# Antibody substitutions at the surface of YoeB

The target was the putative mRNA interferase YoeB from Burkholderiales: MTQKKKAKNKAAVASNCKVAWSDHAWDDYLYWQKHNLAIVGEINGLIEEISRDPFRGTGKPEALRGDLTGFWSRRITKEDRLVYIVMEGVIHVMACRFHYE

The starting antibody Fv, numbered sequentially along each chain: VH: EVQLVESGGGLVQPGGSLRLSCVASGLTVRKNYMSWVRQAPGKGLEWVSAIRRNEDFTYYSDSVKGRFTISRDSSMNTLYLQMDSLRVEDTAVYFCAREYHALITPDGGGKNRFEYWGQGTLVTVSS VL: QSVVTQPPSVSAAPGQKVTISCSGGSFGIGFLSMSWYQQLPGTAPKLLIYDSSKRPSGIPDRFSGSKSGTSATLDITGLQTGDEADYYCGTYDYFKSRWVFGGGTKLTVL

All structures and binding effects described here were computed rather than measured.

## 1. Light-chain S52→Y

With light-chain S52→Y in place, the binder was predicted to bind worse than the starting design, our first baseline. This CDR-L2 serine had made backbone and side-chain hydrogen bonds with target D67. Tyrosine only packed against that loop aspartate, probably a poor exchange beside a charged group.

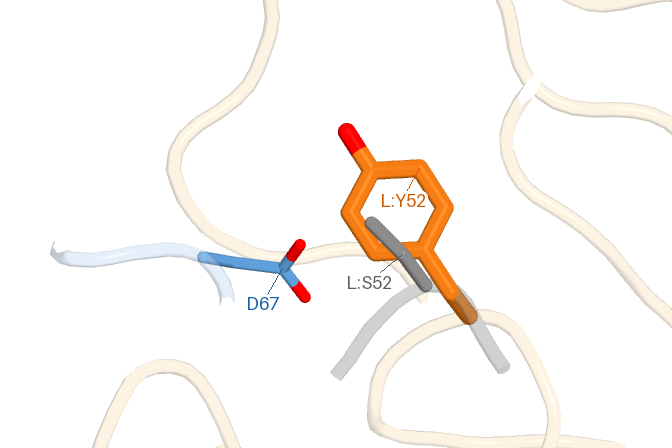
Light-chain S52→Y beside target D67, with the old side chain gray, the new one orange and target residues blue. In every panel, a dashed line is a polar contact in that particular model; the text counts only contacts that most of the models share.

## 2. Heavy-chain Y59→N + light-chain S52→H

Carrying heavy-chain Y59→N + light-chain S52→H, the mutant was greatly impaired in predicted binding. In CDR-H2, Y59 had packed against target D23 and hydrogen-bonded to D27, whereas the shorter asparagine made no stable contact. Light-chain H52 kept one hydrogen bond to target D67. Contacts with target H24, L68 and F71 also disappeared, and neither substitution could be blamed alone.

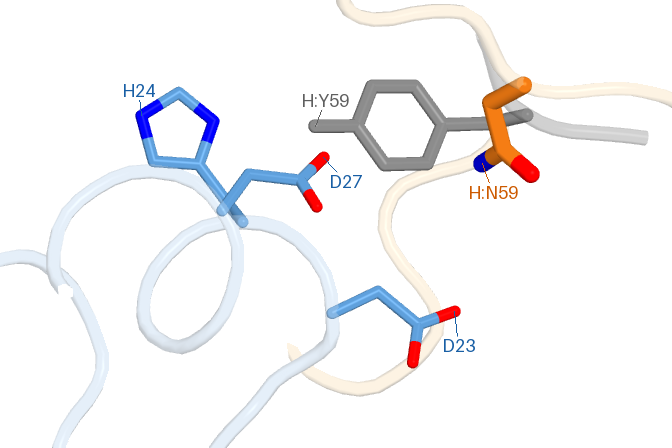
Heavy-chain Y59→N with target D23, H24 and D27.

## 3. Heavy-chain L103→H + I104→V

Heavy-chain L103→H + I104→V weakened predicted affinity. In CDR-H3, histidine left leucine's partner, target V83, for F98 and H99. Valine kept isoleucine's contacts with target L64 and V83, lost R81 and H99, and added L68. The packing was rearranged, but which change mattered remained unclear.

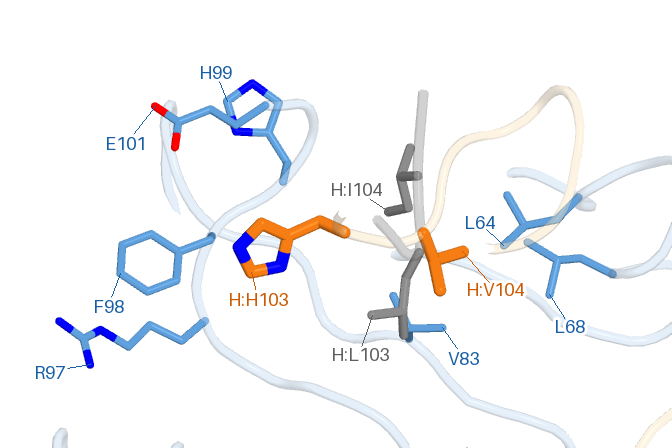
Heavy-chain L103→H + I104→V with target L64, L68, V83, F98 and H99.

## 4. Light-chain Y94→S

Consider light-chain Y94→S, which hurt predicted binding severely. The CDR-L3 tyrosine had rested against target L68 and M94, and with serine no reliable binding geometry emerged. A small polar side chain presumably could not cover this hydrophobic surface.

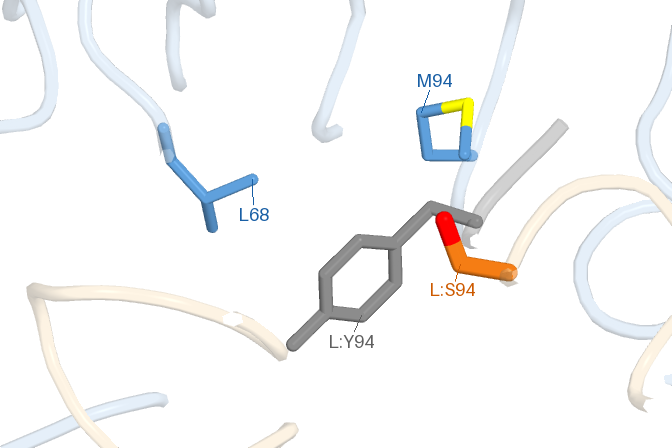
Light-chain Y94→S with target L68 and M94.

## 5. Light-chain F95→Y

With light-chain F95→Y, the binder was expected to bind far worse. This CDR-L3 phenylalanine had contacted target F71, I85, M87, H92 and M94, while tyrosine retained only the last two. Its added hydroxyl probably fitted poorly into this largely nonpolar patch, where burying a polar group would be costly.

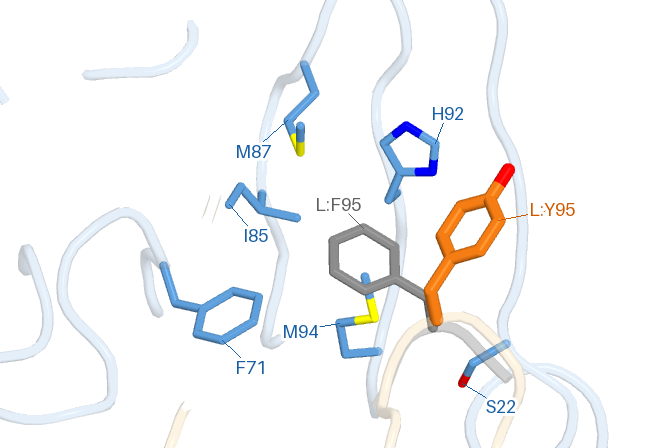
Light-chain F95→Y with target F71, I85, M87, H92 and M94.

## 6. Heavy-chain R52→K

The heavy-chain R52→K mutant fell far below the baseline in predicted binding. The CDR-H2 arginine had packed against target H24, hydrogen-bonded to its backbone and formed a salt bridge with D28, despite the nearby positive charge of target R97. Lysine gave no dependable model of the complex, suggesting that charge alone could not replace arginine's flat, multiply bonding guanidinium group.

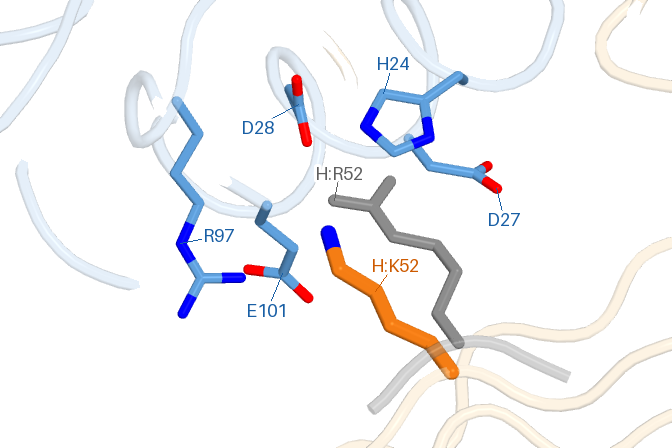
Heavy-chain R52→K with target H24, D27, D28 and R97.

## 7. Heavy-chain R52→V

Heavy-chain R52→V sharply weakened predicted affinity and also left the binding geometry uncertain. Short and nonpolar, valine could offer neither the salt bridge to target D28 nor the hydrogen bond to H24. Both replacements thus pointed to a need for arginine's reach and bonding pattern.

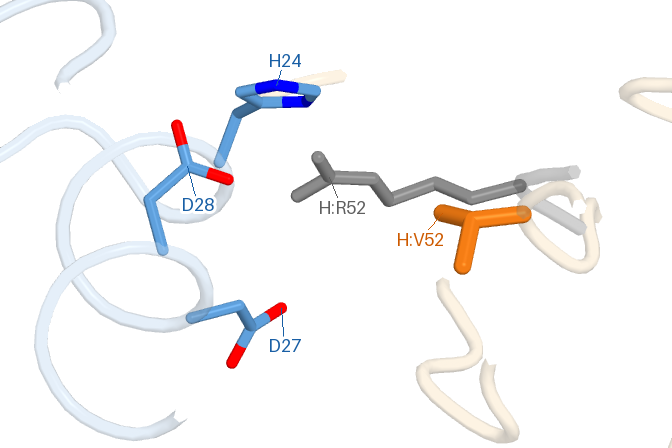
Heavy-chain R52→V with target H24, D27 and D28.

## 8. Light-chain S52→N

Next came light-chain S52→N, which hurt predicted binding. Although polar, asparagine lost serine's hydrogen bonds to target D67 and held no lasting contact. New heavy-chain packing against target Y31 and Y100 did not compensate. Serine's small size may have helped it approach the aspartate.

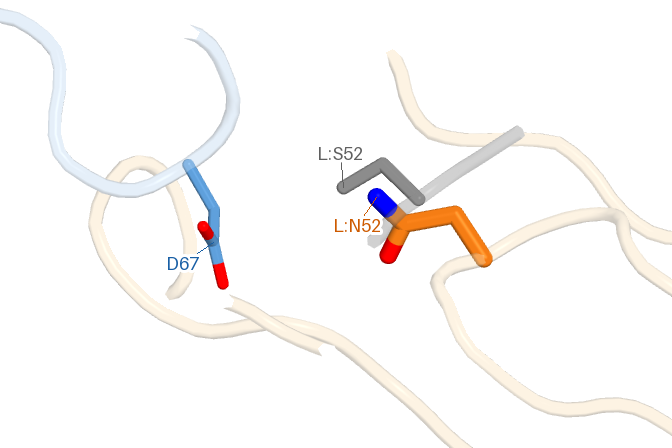
Light-chain S52→N beside target D67.

## 9. Heavy-chain I104→S

With heavy-chain I104→S in place, the binder was predicted to bind better, and this mutant became the baseline. Isoleucine had packed against target L64, R81, V83 and H99, yet serine made no persistent contact. The binder shifted, bringing heavy-chain A102 against target L68 and heavy-chain L103 against target A95 and Y100, while contact with target Y31 was lost. Removing bulk may have let CDR-H3 settle more favorably.

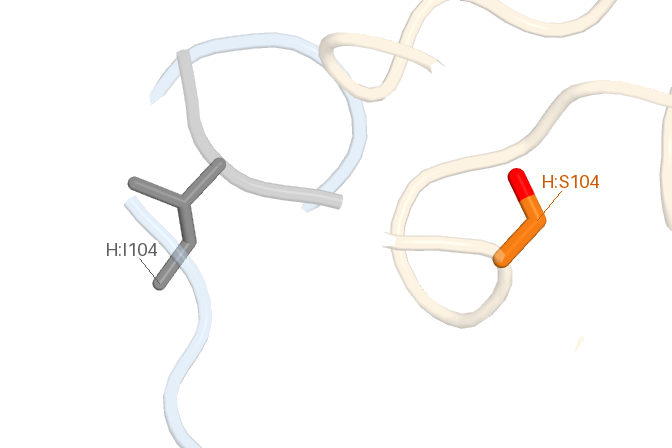
Heavy-chain I104→S, with the old binder laid onto the new pose and no target residue close enough to draw.

## 10. Light-chain Y94→D

Carrying light-chain Y94→D, the binder was severely impaired in predicted binding, with no convincing placement on the target. In the new baseline, the tyrosine packed against target L68 and F71. Aspartate removed the ring and introduced a negative charge near target D67, and both effects were probably unfavorable.

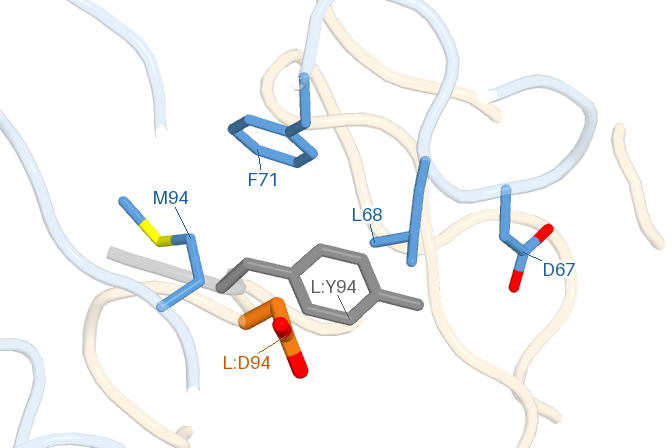
Light-chain Y94→D laid onto the earlier design's pose, with target D67, L68, F71 and M94.

## 11. Heavy-chain A102→I

Heavy-chain A102→I lowered predicted affinity. The CDR-H3 alanine had sat against target L68, but isoleucine met target Y100 instead, and the binder moved. Despite some new contacts, heavy-chain L103 lost target H24 and Y100, and light-chain Y94 lost target F71. The branched side chain may have been too large for alanine's place.

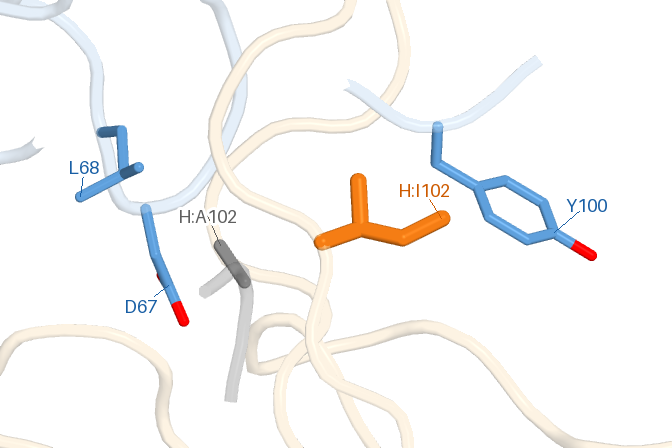
Heavy-chain A102→I with target D67, L68 and Y100.

## 12. Light-chain F31→R

Now take light-chain F31→R, which hurt predicted binding. The CDR-L1 phenylalanine had only grazed target D67, T69 and F71, and arginine brushed just D67 and T69. Such faint contacts did not explain the result.

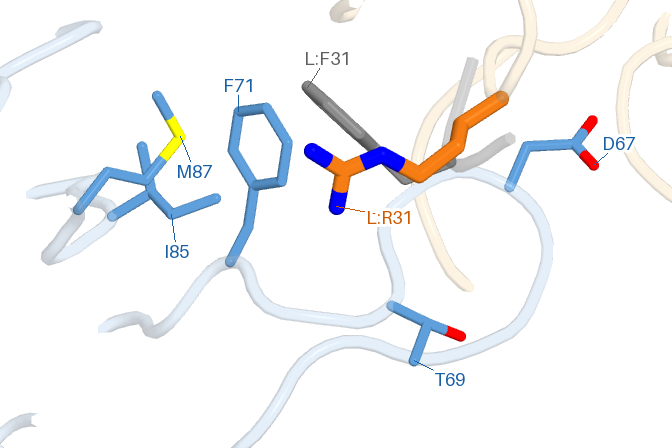
Light-chain F31→R with target D67, T69 and F71.

## 13. Heavy-chain G110→M + light-chain Y94→W

With heavy-chain G110→M + light-chain Y94→W, the binder was expected to bind much worse. In CDR-H3, glycine had only skimmed target D67, whereas methionine took over target L68 and F71, the former partners of light-chain Y94. Tryptophan lay against target H24 instead. The binder shifted, and heavy-chain R52 and Y59 lost their packing on that histidine. Crowding was a plausible cause, but the two effects could not be separated.

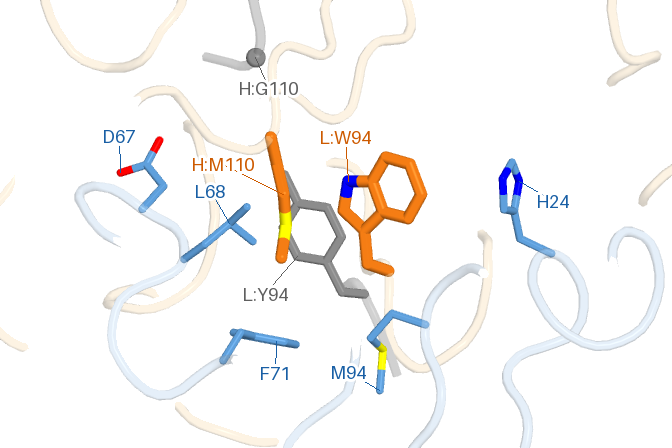
Heavy-chain G110→M + light-chain Y94→W with target H24, D67, L68 and F71.

## 14. Heavy-chain Y33→R

The heavy-chain Y33→R mutant trailed the baseline in predicted binding. Both old and new CDR-H1 side chains made only marginal contact with target H24. The binder moved and heavy-chain L103 lost target Y100, so the effect may have been indirect.

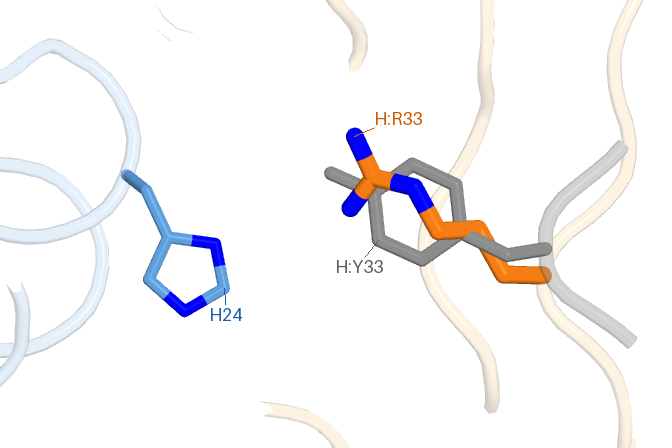
Heavy-chain Y33→R beside target H24.

## 15. Light-chain Y94→L

Light-chain Y94→L weakened predicted affinity. Leucine kept tyrosine's contact with target F71 but exchanged L68 for M94. The binder shifted, and although heavy-chain R53 gained a salt bridge to target E101, the CDR-H3 packing acquired in mutant 9 disappeared. The penalty was milder than with serine or aspartate, suggesting that hydrophobic bulk partly stood in for tyrosine.

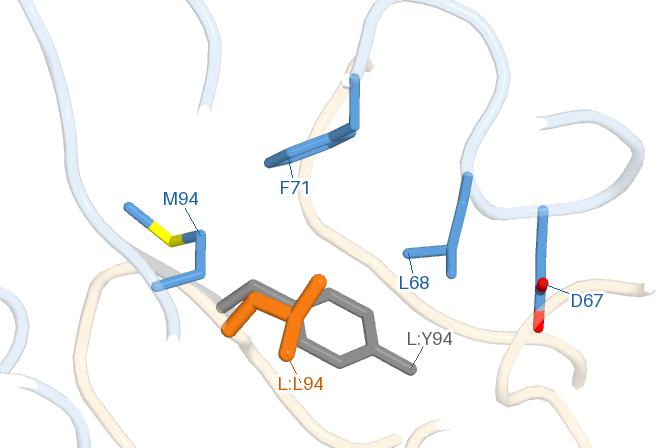
Light-chain Y94→L with target D67, L68, F71 and M94.

## 16. Heavy-chain G109→R + light-chain F31→R

Consider heavy-chain G109→R + light-chain F31→R, which helped predicted binding and became the baseline. In CDR-H3, neither glycine nor arginine held a stable target contact. Light-chain R31 lightly touched target T69, G70, I85 and M87, where phenylalanine had grazed D67, T69 and F71. Heavy-chain R52 gained a hydrogen bond to target H24, and heavy-chain N112 gained packing and hydrogen bonding with target D67, while light-chain Y94 lost target F71.

Since light-chain F31→R alone had been unfavorable, the gain seemed to depend on heavy-chain R109, perhaps through loop shape or attraction to the target's acidic residues. That substitution was never tried alone.

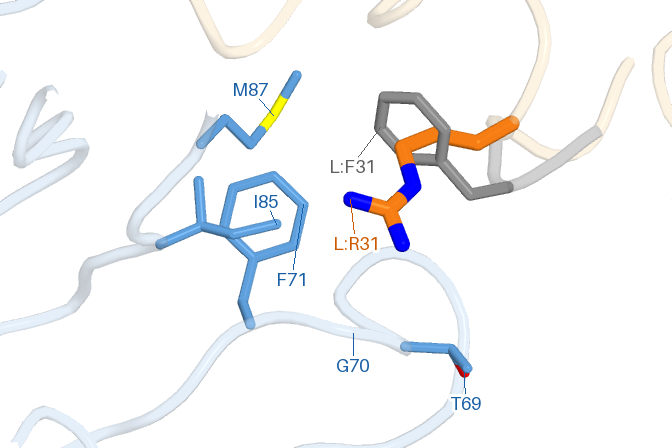
Light-chain F31→R with target T69, G70, F71, I85 and M87.

## The final design and what the predictions favored

The best design carried heavy-chain I104→S + G109→R and light-chain F31→R. It had a confidently modelled interface and was predicted to bind far better than the start.

Its sequence: VH: EVQLVESGGGLVQPGGSLRLSCVASGLTVRKNYMSWVRQAPGKGLEWVSAIRRNEDFTYYSDSVKGRFTISRDSSMNTLYLQMDSLRVEDTAVYFCAREYHALSTPDGRGKNRFEYWGQGTLVTVSS VL: QSVVTQPPSVSAAPGQKVTISCSGGSFGIGRLSMSWYQQLPGTAPKLLIYDSSKRPSGIPDRFSGSKSGTSATLDITGLQTGDEADYYCGTYDYFKSRWVFGGGTKLTVL

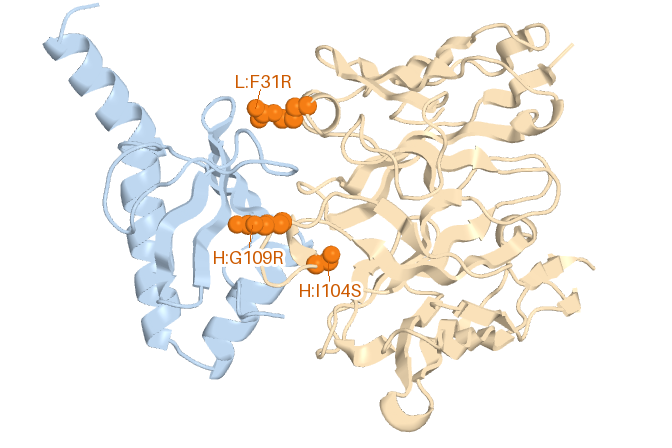
The final complex, with the target pale blue, the binder pale orange and side chains that differ from the start as orange spheres.

Against the target helix bearing D23, H24, D27 and D28, the predictions favored arginine at heavy-chain 52, with tyrosines retained at heavy-chain 33 and, less certainly, 59. The target's hydrophobic patch around F71, I85, M87 and M94 called for phenylalanine at light-chain 95, without an added hydroxyl.

At target D67 and L68, tyrosine was preferred at light-chain 94, where it provided both hydrogen bonding and packing in the final model. Heavy-chain N112 and light-chain S33 also hydrogen-bonded to that aspartate, and serine was the preferred residue at light-chain 52 on the starting design.

In CDR-H3, the predictions favored alanine at 102 and serine at 104, with heavy-chain R109 accompanying light-chain R31. They argued against added bulk at heavy-chain 102, small polar or acidic residues at light-chain 94, and even conservative substitutions at heavy-chain 52 or light-chain 95.